A tryptophan near the end of the chain stands out on our target, a eukaryotic UBC core domain-containing protein, where it lies beside a sheet bearing exposed hydrophobic side chains.

The target's sequence: MSTPAKRRLMKDLKTIQSQTDETIFAAPFEDNIQLWCAVIIGPEGTIYQGGTFSLTLKFKETYPTNPPEIKFFSKMFHPNIYEDGSLCLDLLQMKWSPTYDVYGILVSIQSLLDDPNVSSPANIKAAELFTNDYEAYKEKVKETVIASWMDTN

The starting design, a 65-residue minibinder: RRRRRRRRREELAKFVKFFLMFQIEKYEEREGGEGSEEGIRMARAFKLILKIFLRRERRRREEEQ

Structure prediction before any mutation:
Amino acid sequence: MSTPAKRRLMKDLKTIQSQTDETIFAAPFEDNIQLWCAVIIGPEGTIYQGGTFSLTLKFKETYPTNPPEIKFFSKMFHPNIYEDGSLCLDLLQMKWSPTYDVYGILVSIQSLLDDPNVSSPANIKAAELFTNDYEAYKEKVKETVIASWMDTN
Amino acid sequence: RRRRRRRRREELAKFVKFFLMFQIEKYEEREGGEGSEEGIRMARAFKLILKIFLRRERRRREEEQ
Repeated sequence: MSTPAKRRLMKDLKTIQSQTDETIFAAPFEDNIQLWCAVIIGPEGTIYQGGTFSLTLKFKETYPTNPPEIKFFSKMFHPNIYEDGSLCLDLLQMKWSPTYDVYGILVSIQSLLDDPNVSSPANIKAAELFTNDYEAYKEKVKETVIASWMDTN
Repeated sequence: RRRRRRRRREELAKFVKFFLMFQIEKYEEREGGEGSEEGIRMARAFKLILKIFLRRERRRREEEQ
């Protein structure tokens, strides 16, 4: 039986399939349109360049009224990503709009990689290095870029 | 000029394709040992992502003609 959330996600799938963006890819799991796998490519010209960061999006029946739960399964080192891969995305939650779709959510996450919010960190060590020892921060991020190629369970 | 950007995009595309195919093979090998329902689901999700990737690559090449 089709629900409003599932109908919206089918529309979002068509939108993702029609994009020409070579850095954002996503598809639902075949047995559950409310659970998606996505890959975000690290933006060129940033310290994330070359990264193939994999994540899941879990949508509740209240989507698009409420945002999805987002969890990276690539190893990440970022002020707004918890050590377990969960994303603390205050901007999407505080400024969430039903007009955001799966593609728009992923673009926002990609932009967050190189523009972290250090005011309310999910990973305090990452926020500390970002602010106080940027060279060490870059080295940790490069480790995650390399890891992303192989360690996506 | 744009030659360097085209080469970078083609190198990126080759890398992304390799990554996606590697993920598919990795998750299929887990299933081939002791069957993993999760492995099958992941491999199929990456296959759909690969299909999206290939469609975008075809469209890009047509626009460059």

Every structure and binding effect here is computed, with nothing measured. The binder's first helix reaches the target's Trp149, while its second crosses the target's Phe25 and Phe29. All changes are in the binder, and each mutant is compared with its parent, the best design so far.

Problem: What happens with tryptophan in place of Phe22 and asparagine in place of Ile49?

Solution: Computed binding drops sharply, and no reliable complex emerges. Phe22 originally touches the target's Met150, and Ile49 its Phe25, Ala26 and Cys37. A polar amide probably suits that greasy patch poorly, though either change could be responsible.

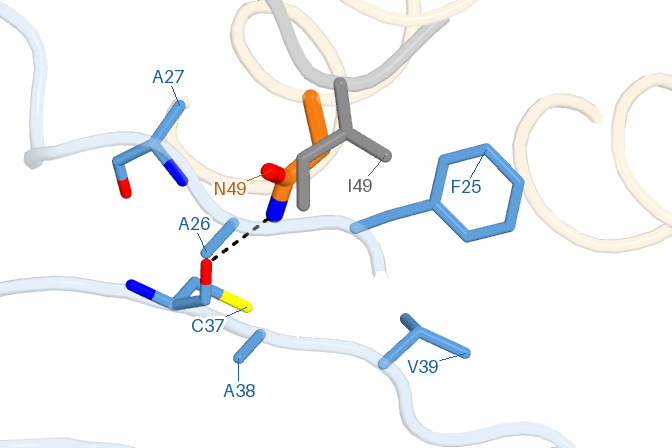
Asparagine in place of Ile49 near target Phe25, Ala26 and Cys37, with the old side chain gray, the new orange and the target blue. Throughout, dashed lines are the polar contacts of just the one model drawn; the text counts only contacts that most of the models share.

Problem: What about glutamine in place of Phe19 and arginine in place of Glu57?

Solution: Predicted affinity is much lower. Phe19 covers the target's Val39, Thr52, Trp149 and Thr152; glutamine keeps only Trp149, adding a hydrogen bond to its backbone. Arg57 removes a like-charge pairing with target Glu22 but hardly reaches it. The lost packing plausibly dominates.

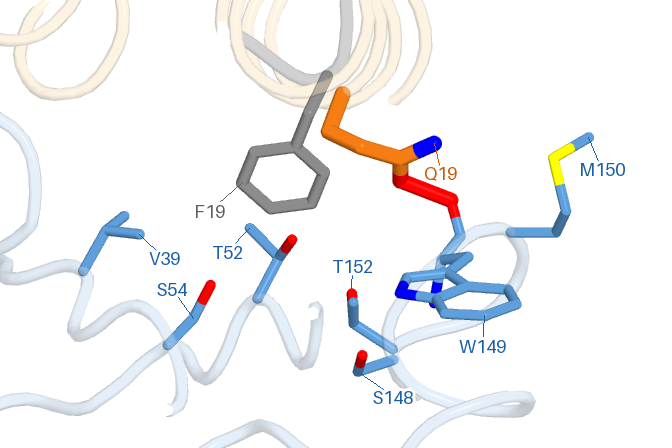
Glutamine in place of Phe19, near target Val39, Thr52 and Trp149.

Problem: How does proline in place of Arg30 fare, with glutamine in place of Arg41?

Solution: This mutant is expected to reduce affinity. Gln41 still rests on target Phe29 but loses the salt bridge to Asp31. Proline gives up a faint contact with target Asn153 and may disturb the first helix, whose Gln23 and Lys26 lose hydrogen bonds.

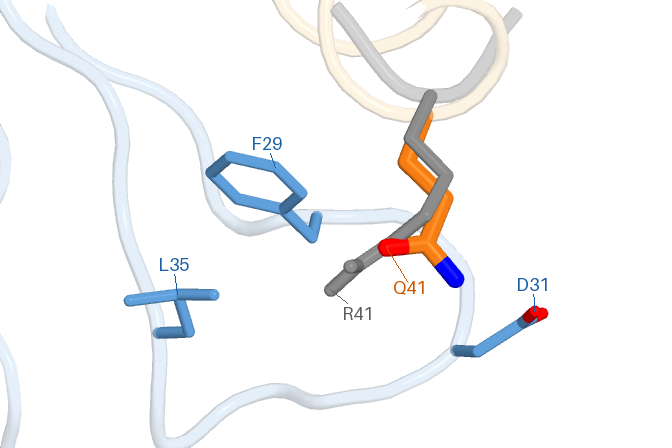
Glutamine in place of Arg41, near target Phe29 and Asp31.

Problem: Suppose we put methionine in place of Phe15 and serine in place of Phe19?

Solution: Computed binding goes far down. Met15 holds the target's Trp149 but releases Thr52. Ser19 bonds to the backbone of target Ser148 yet loses Val39 and Thr152. New packing elsewhere apparently cannot replace the missing rings.

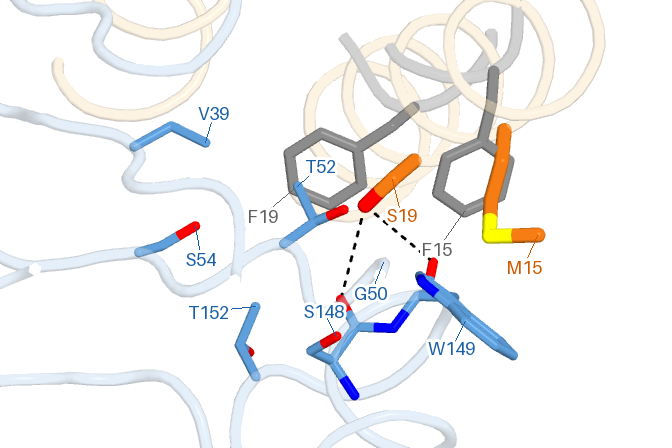
Methionine in place of Phe15 and serine in place of Phe19, near target Thr52 and Trp149.

Problem: What follows from isoleucine in place of Phe19 and lysine in place of Arg55?

Solution: A large reduction in affinity is expected. Ile19 retains the target's Thr52 and Trp149 but misses Val39 and Thr152. Since Arg55 only grazes target Gln17, a contact lysine drops, the likelier lesson is that position 19 needs reach as well as hydrophobicity.

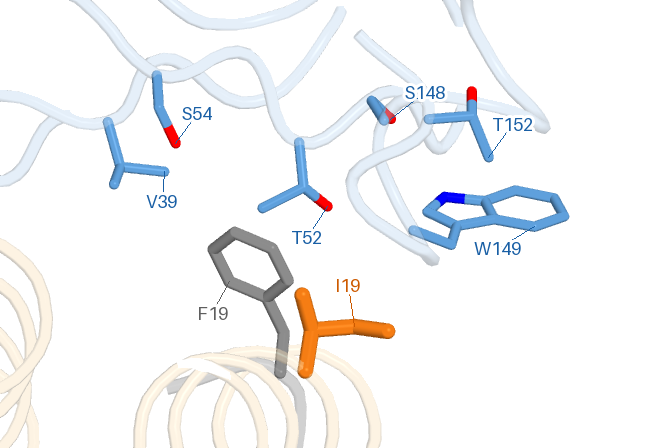
Isoleucine in place of Phe19, near target Val39, Thr52 and Trp149.

Problem: And tyrosine in place of Leu12, with threonine in place of Phe19?

Solution: Predicted affinity is far lower, with no dependable binding arrangement. Leu12 only brushes target Ile41, whereas Phe19 spreads from sheet to helix. Threonine is probably too small for that role, although the bulky tyrosine may also interfere.

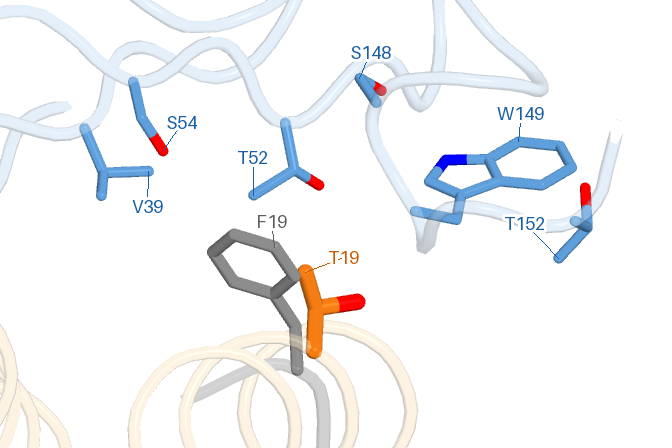
Threonine in place of Phe19, near target Val39, Thr52 and Trp149.

Problem: What do asparagine in place of Arg41 and methionine in place of Leu48 do?

Solution: Computed binding falls steeply. Asn41 loses the salt bridge to target Asp31 and scarcely meets Phe29. Met48 merely skims target Ala27 and Pro28, where leucine sits against Ala27. Both seem to loosen the second helix's hold.

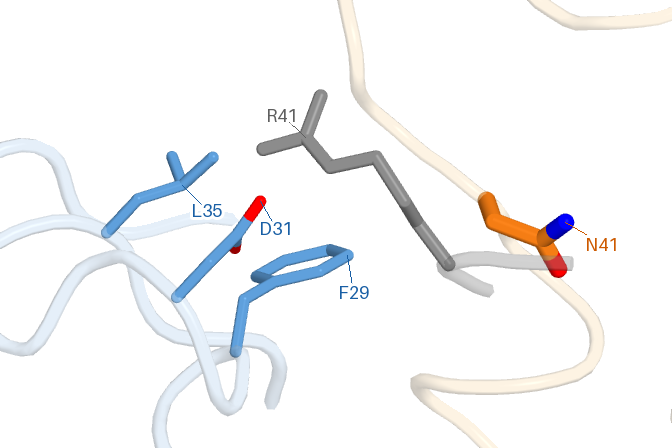
Asparagine in place of Arg41, near target Phe29 and Asp31.

Problem: How about isoleucine in place of Phe46 and phenylalanine in place of Arg59?

Solution: The pair is expected to reduce affinity greatly, and the binder's placement becomes uncertain. In the parent, Phe46 lies against target Cys37 and Phe73, while Arg59 bonds to the backbone of target Ser18. Losing either the ring or that bond could matter.

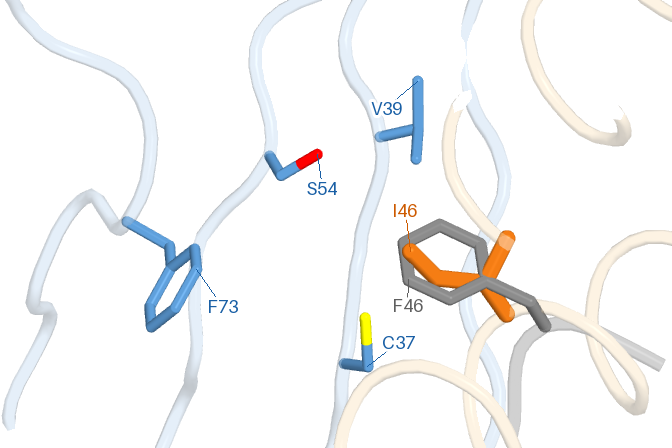
Isoleucine in place of Phe46, near target Cys37 and Phe73.

Problem: What comes of arginine in place of Phe15 and valine in place of Glu57?

Solution: Predicted affinity is higher, and this mutant becomes the parent. Arg15 loses target Thr52 but lies against Trp149, whose ring can favor a positive neighbor. Val57 removes a negative charge near target Glu22, against which the binder's Arg60 now nestles. Either change may help.

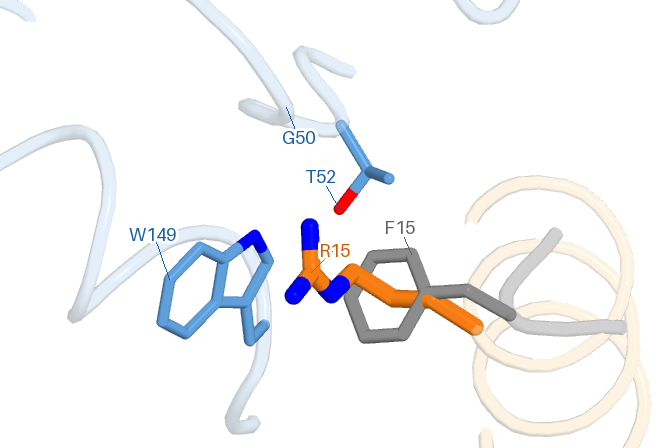
Arginine in place of Phe15, near target Thr52 and Trp149.

Problem: What if we put leucine in place of Phe19 and isoleucine in place of Arg56?

Solution: Computed binding goes down heavily, leaving no trustworthy complex. Phe19 in this parent covers target Val39 and Thr52. Arg56 hydrogen-bonds to the backbone of target Ile16, Gln19, Asp21 and Ile24, which isoleucine's side chain cannot do. Both losses could be costly.

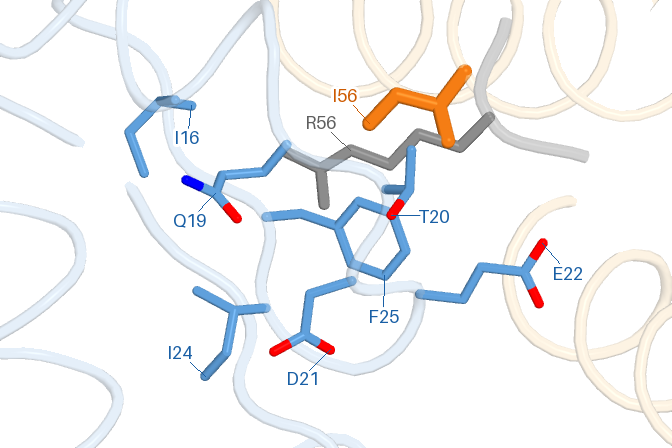
Isoleucine in place of Arg56, near target Ile16, Gln19, Asp21 and Ile24.

Problem: Where do leucine in place of Phe22 and tryptophan in place of Phe53 leave us?

Solution: Predicted affinity is about the same, so the parent stays. Leu22 reaches target Met150, whereas Phe22 has no lasting contact in this parent. Trp53 meets target Phe25 as phenylalanine does, suggesting room for either ring.

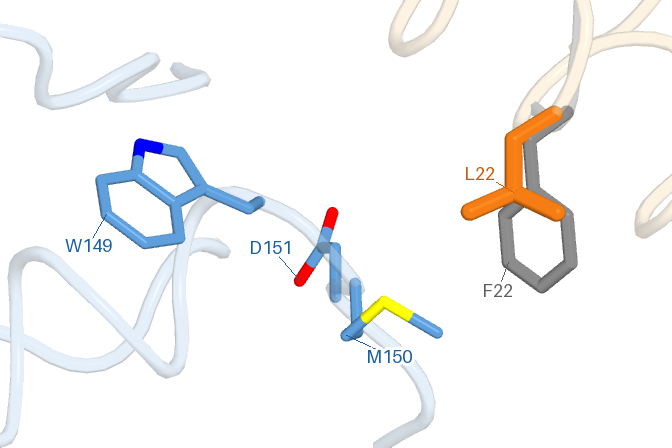
Leucine in place of Phe22, near target Met150.

Problem: What happens with alanine in place of Phe19 and alanine in place of Val57?

Solution: Predicted affinity is much lower. Ala19 touches target Thr52 and Trp149 but not Val39, while position 57 still just grazes target Glu22. Despite added packing along the second helix, the missing ring seems the likelier cause.

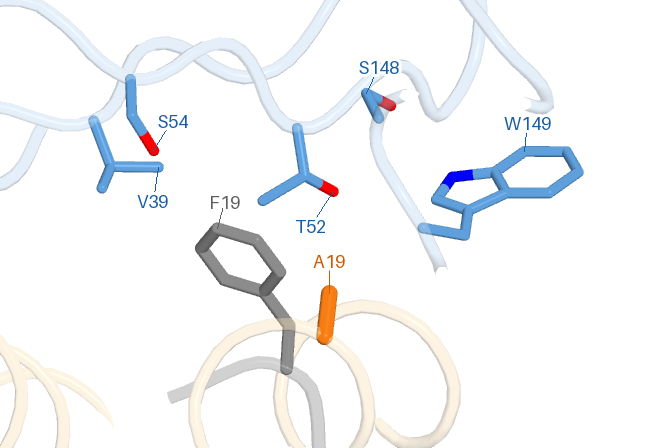
Alanine in place of Phe19, near target Val39, Thr52 and Trp149.

Problem: How do glycine in place of Lys26 and histidine in place of Arg44 compare?

Solution: Computed binding barely moves, and we keep the parent. Glycine loses lysine's contact with target Asp151; histidine stays against target Glu30 without the salt bridge. These interactions may be worth little because water competes for charged groups.

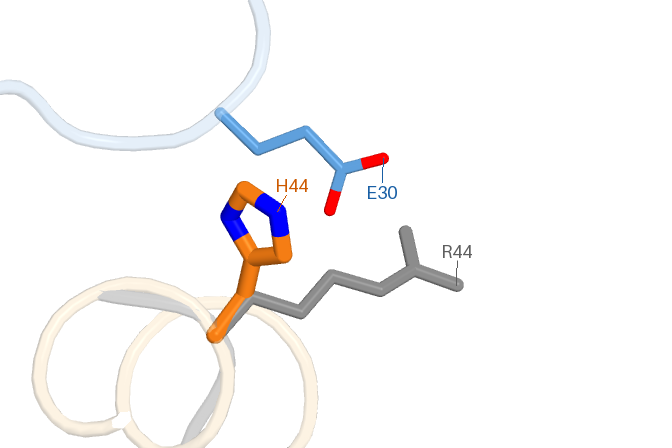
Histidine in place of Arg44, near target Glu30.

Problem: What about alanine in place of Glu31 and valine in place of Ala45?

Solution: Computed binding goes up, giving us a new parent. Ala45 touches only target Phe29, while valine also reaches Ala27 and Cys37, plausibly filling a hydrophobic gap. Position 31 makes no lasting target contact either way, though an indirect contribution remains possible.

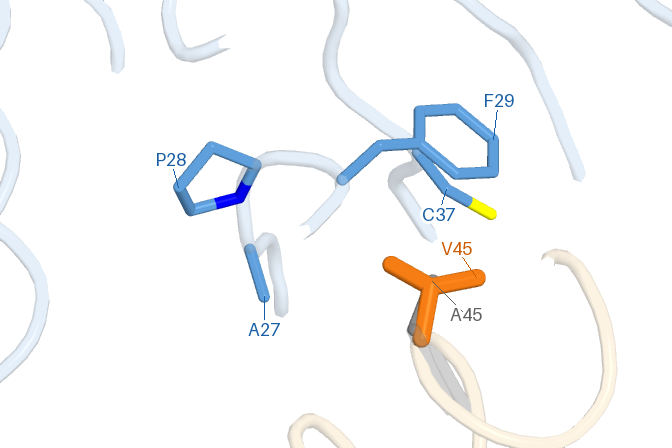
Valine in place of Ala45, near target Ala27, Phe29 and Cys37.

Problem: Suppose we put glutamine in place of Met42 and glutamine in place of Ile52?

Solution: Predicted affinity is essentially unchanged, and the parent stands. Gln42 loses target Phe73 and only brushes Phe29. Gln52 turns isoleucine's glancing contacts into packing on target Phe25 and hydrogen bonds to Gln17 and the Ala26 backbone. Gain and loss may cancel.

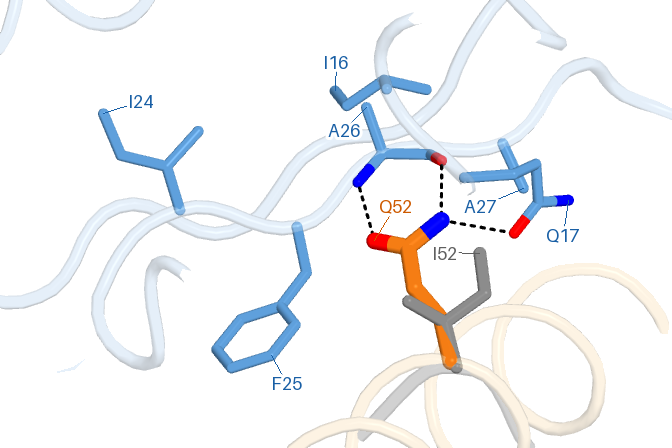
Glutamine in place of Ile52, near target Gln17, Phe25 and Ala26.

Problem: What does glutamine in place of Met42 do alongside tyrosine in place of Phe46?

Solution: Computed binding holds roughly level, so neither change is kept. Both positions release target Phe73. Gln42 retains target Phe29, while Tyr46 keeps Cys37 and hydrogen-bonds to Ser54, perhaps compensating.

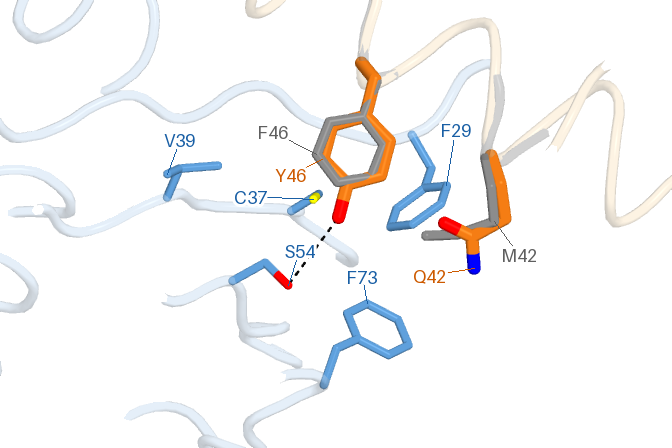
Glutamine in place of Met42 and tyrosine in place of Phe46, near target Phe29, Cys37, Ser54 and Phe73.

The best design carries Arg15, Ala31, Val45 and Val57. Its predicted affinity is far higher than the starting design's, and its interface is modelled with confidence.

Its sequence: RRRRRRRRREELAKRVKFFLMFQIEKYEERAGGEGSEEGIRMARVFKLILKIFLRRVRRRREEEQ

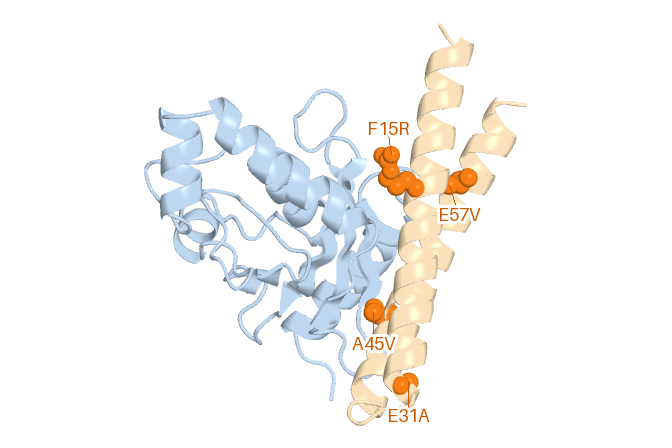
The final complex, with the target pale blue, the binder pale orange and changed side chains as orange spheres.

What does this target want? Because changes come in pairs, each preference is an inference. The predictions favor phenylalanine at binder position 19, spanning target Val39, Thr52 and Trp149; every mutant replacing it has much lower predicted affinity. They also favor hydrophobic cover over target Phe25, Ala27, Phe29 and Cys37, supplied by Val45, Leu48, Ile49 and aromatic rings at 46 and 53.

Around that core, they favor Arg56 bonding to the target's backbone, Arg41 by target Phe29 and Asp31, Arg15 against target Trp149, and valine at 57 near target Glu22. Binder positions 26, 42, 44 and 52 appear more forgiving. The predictions argue against smaller side chains at 19 and 41, a polar one at 49, and trading away the ring at 46 or the arginine at 56.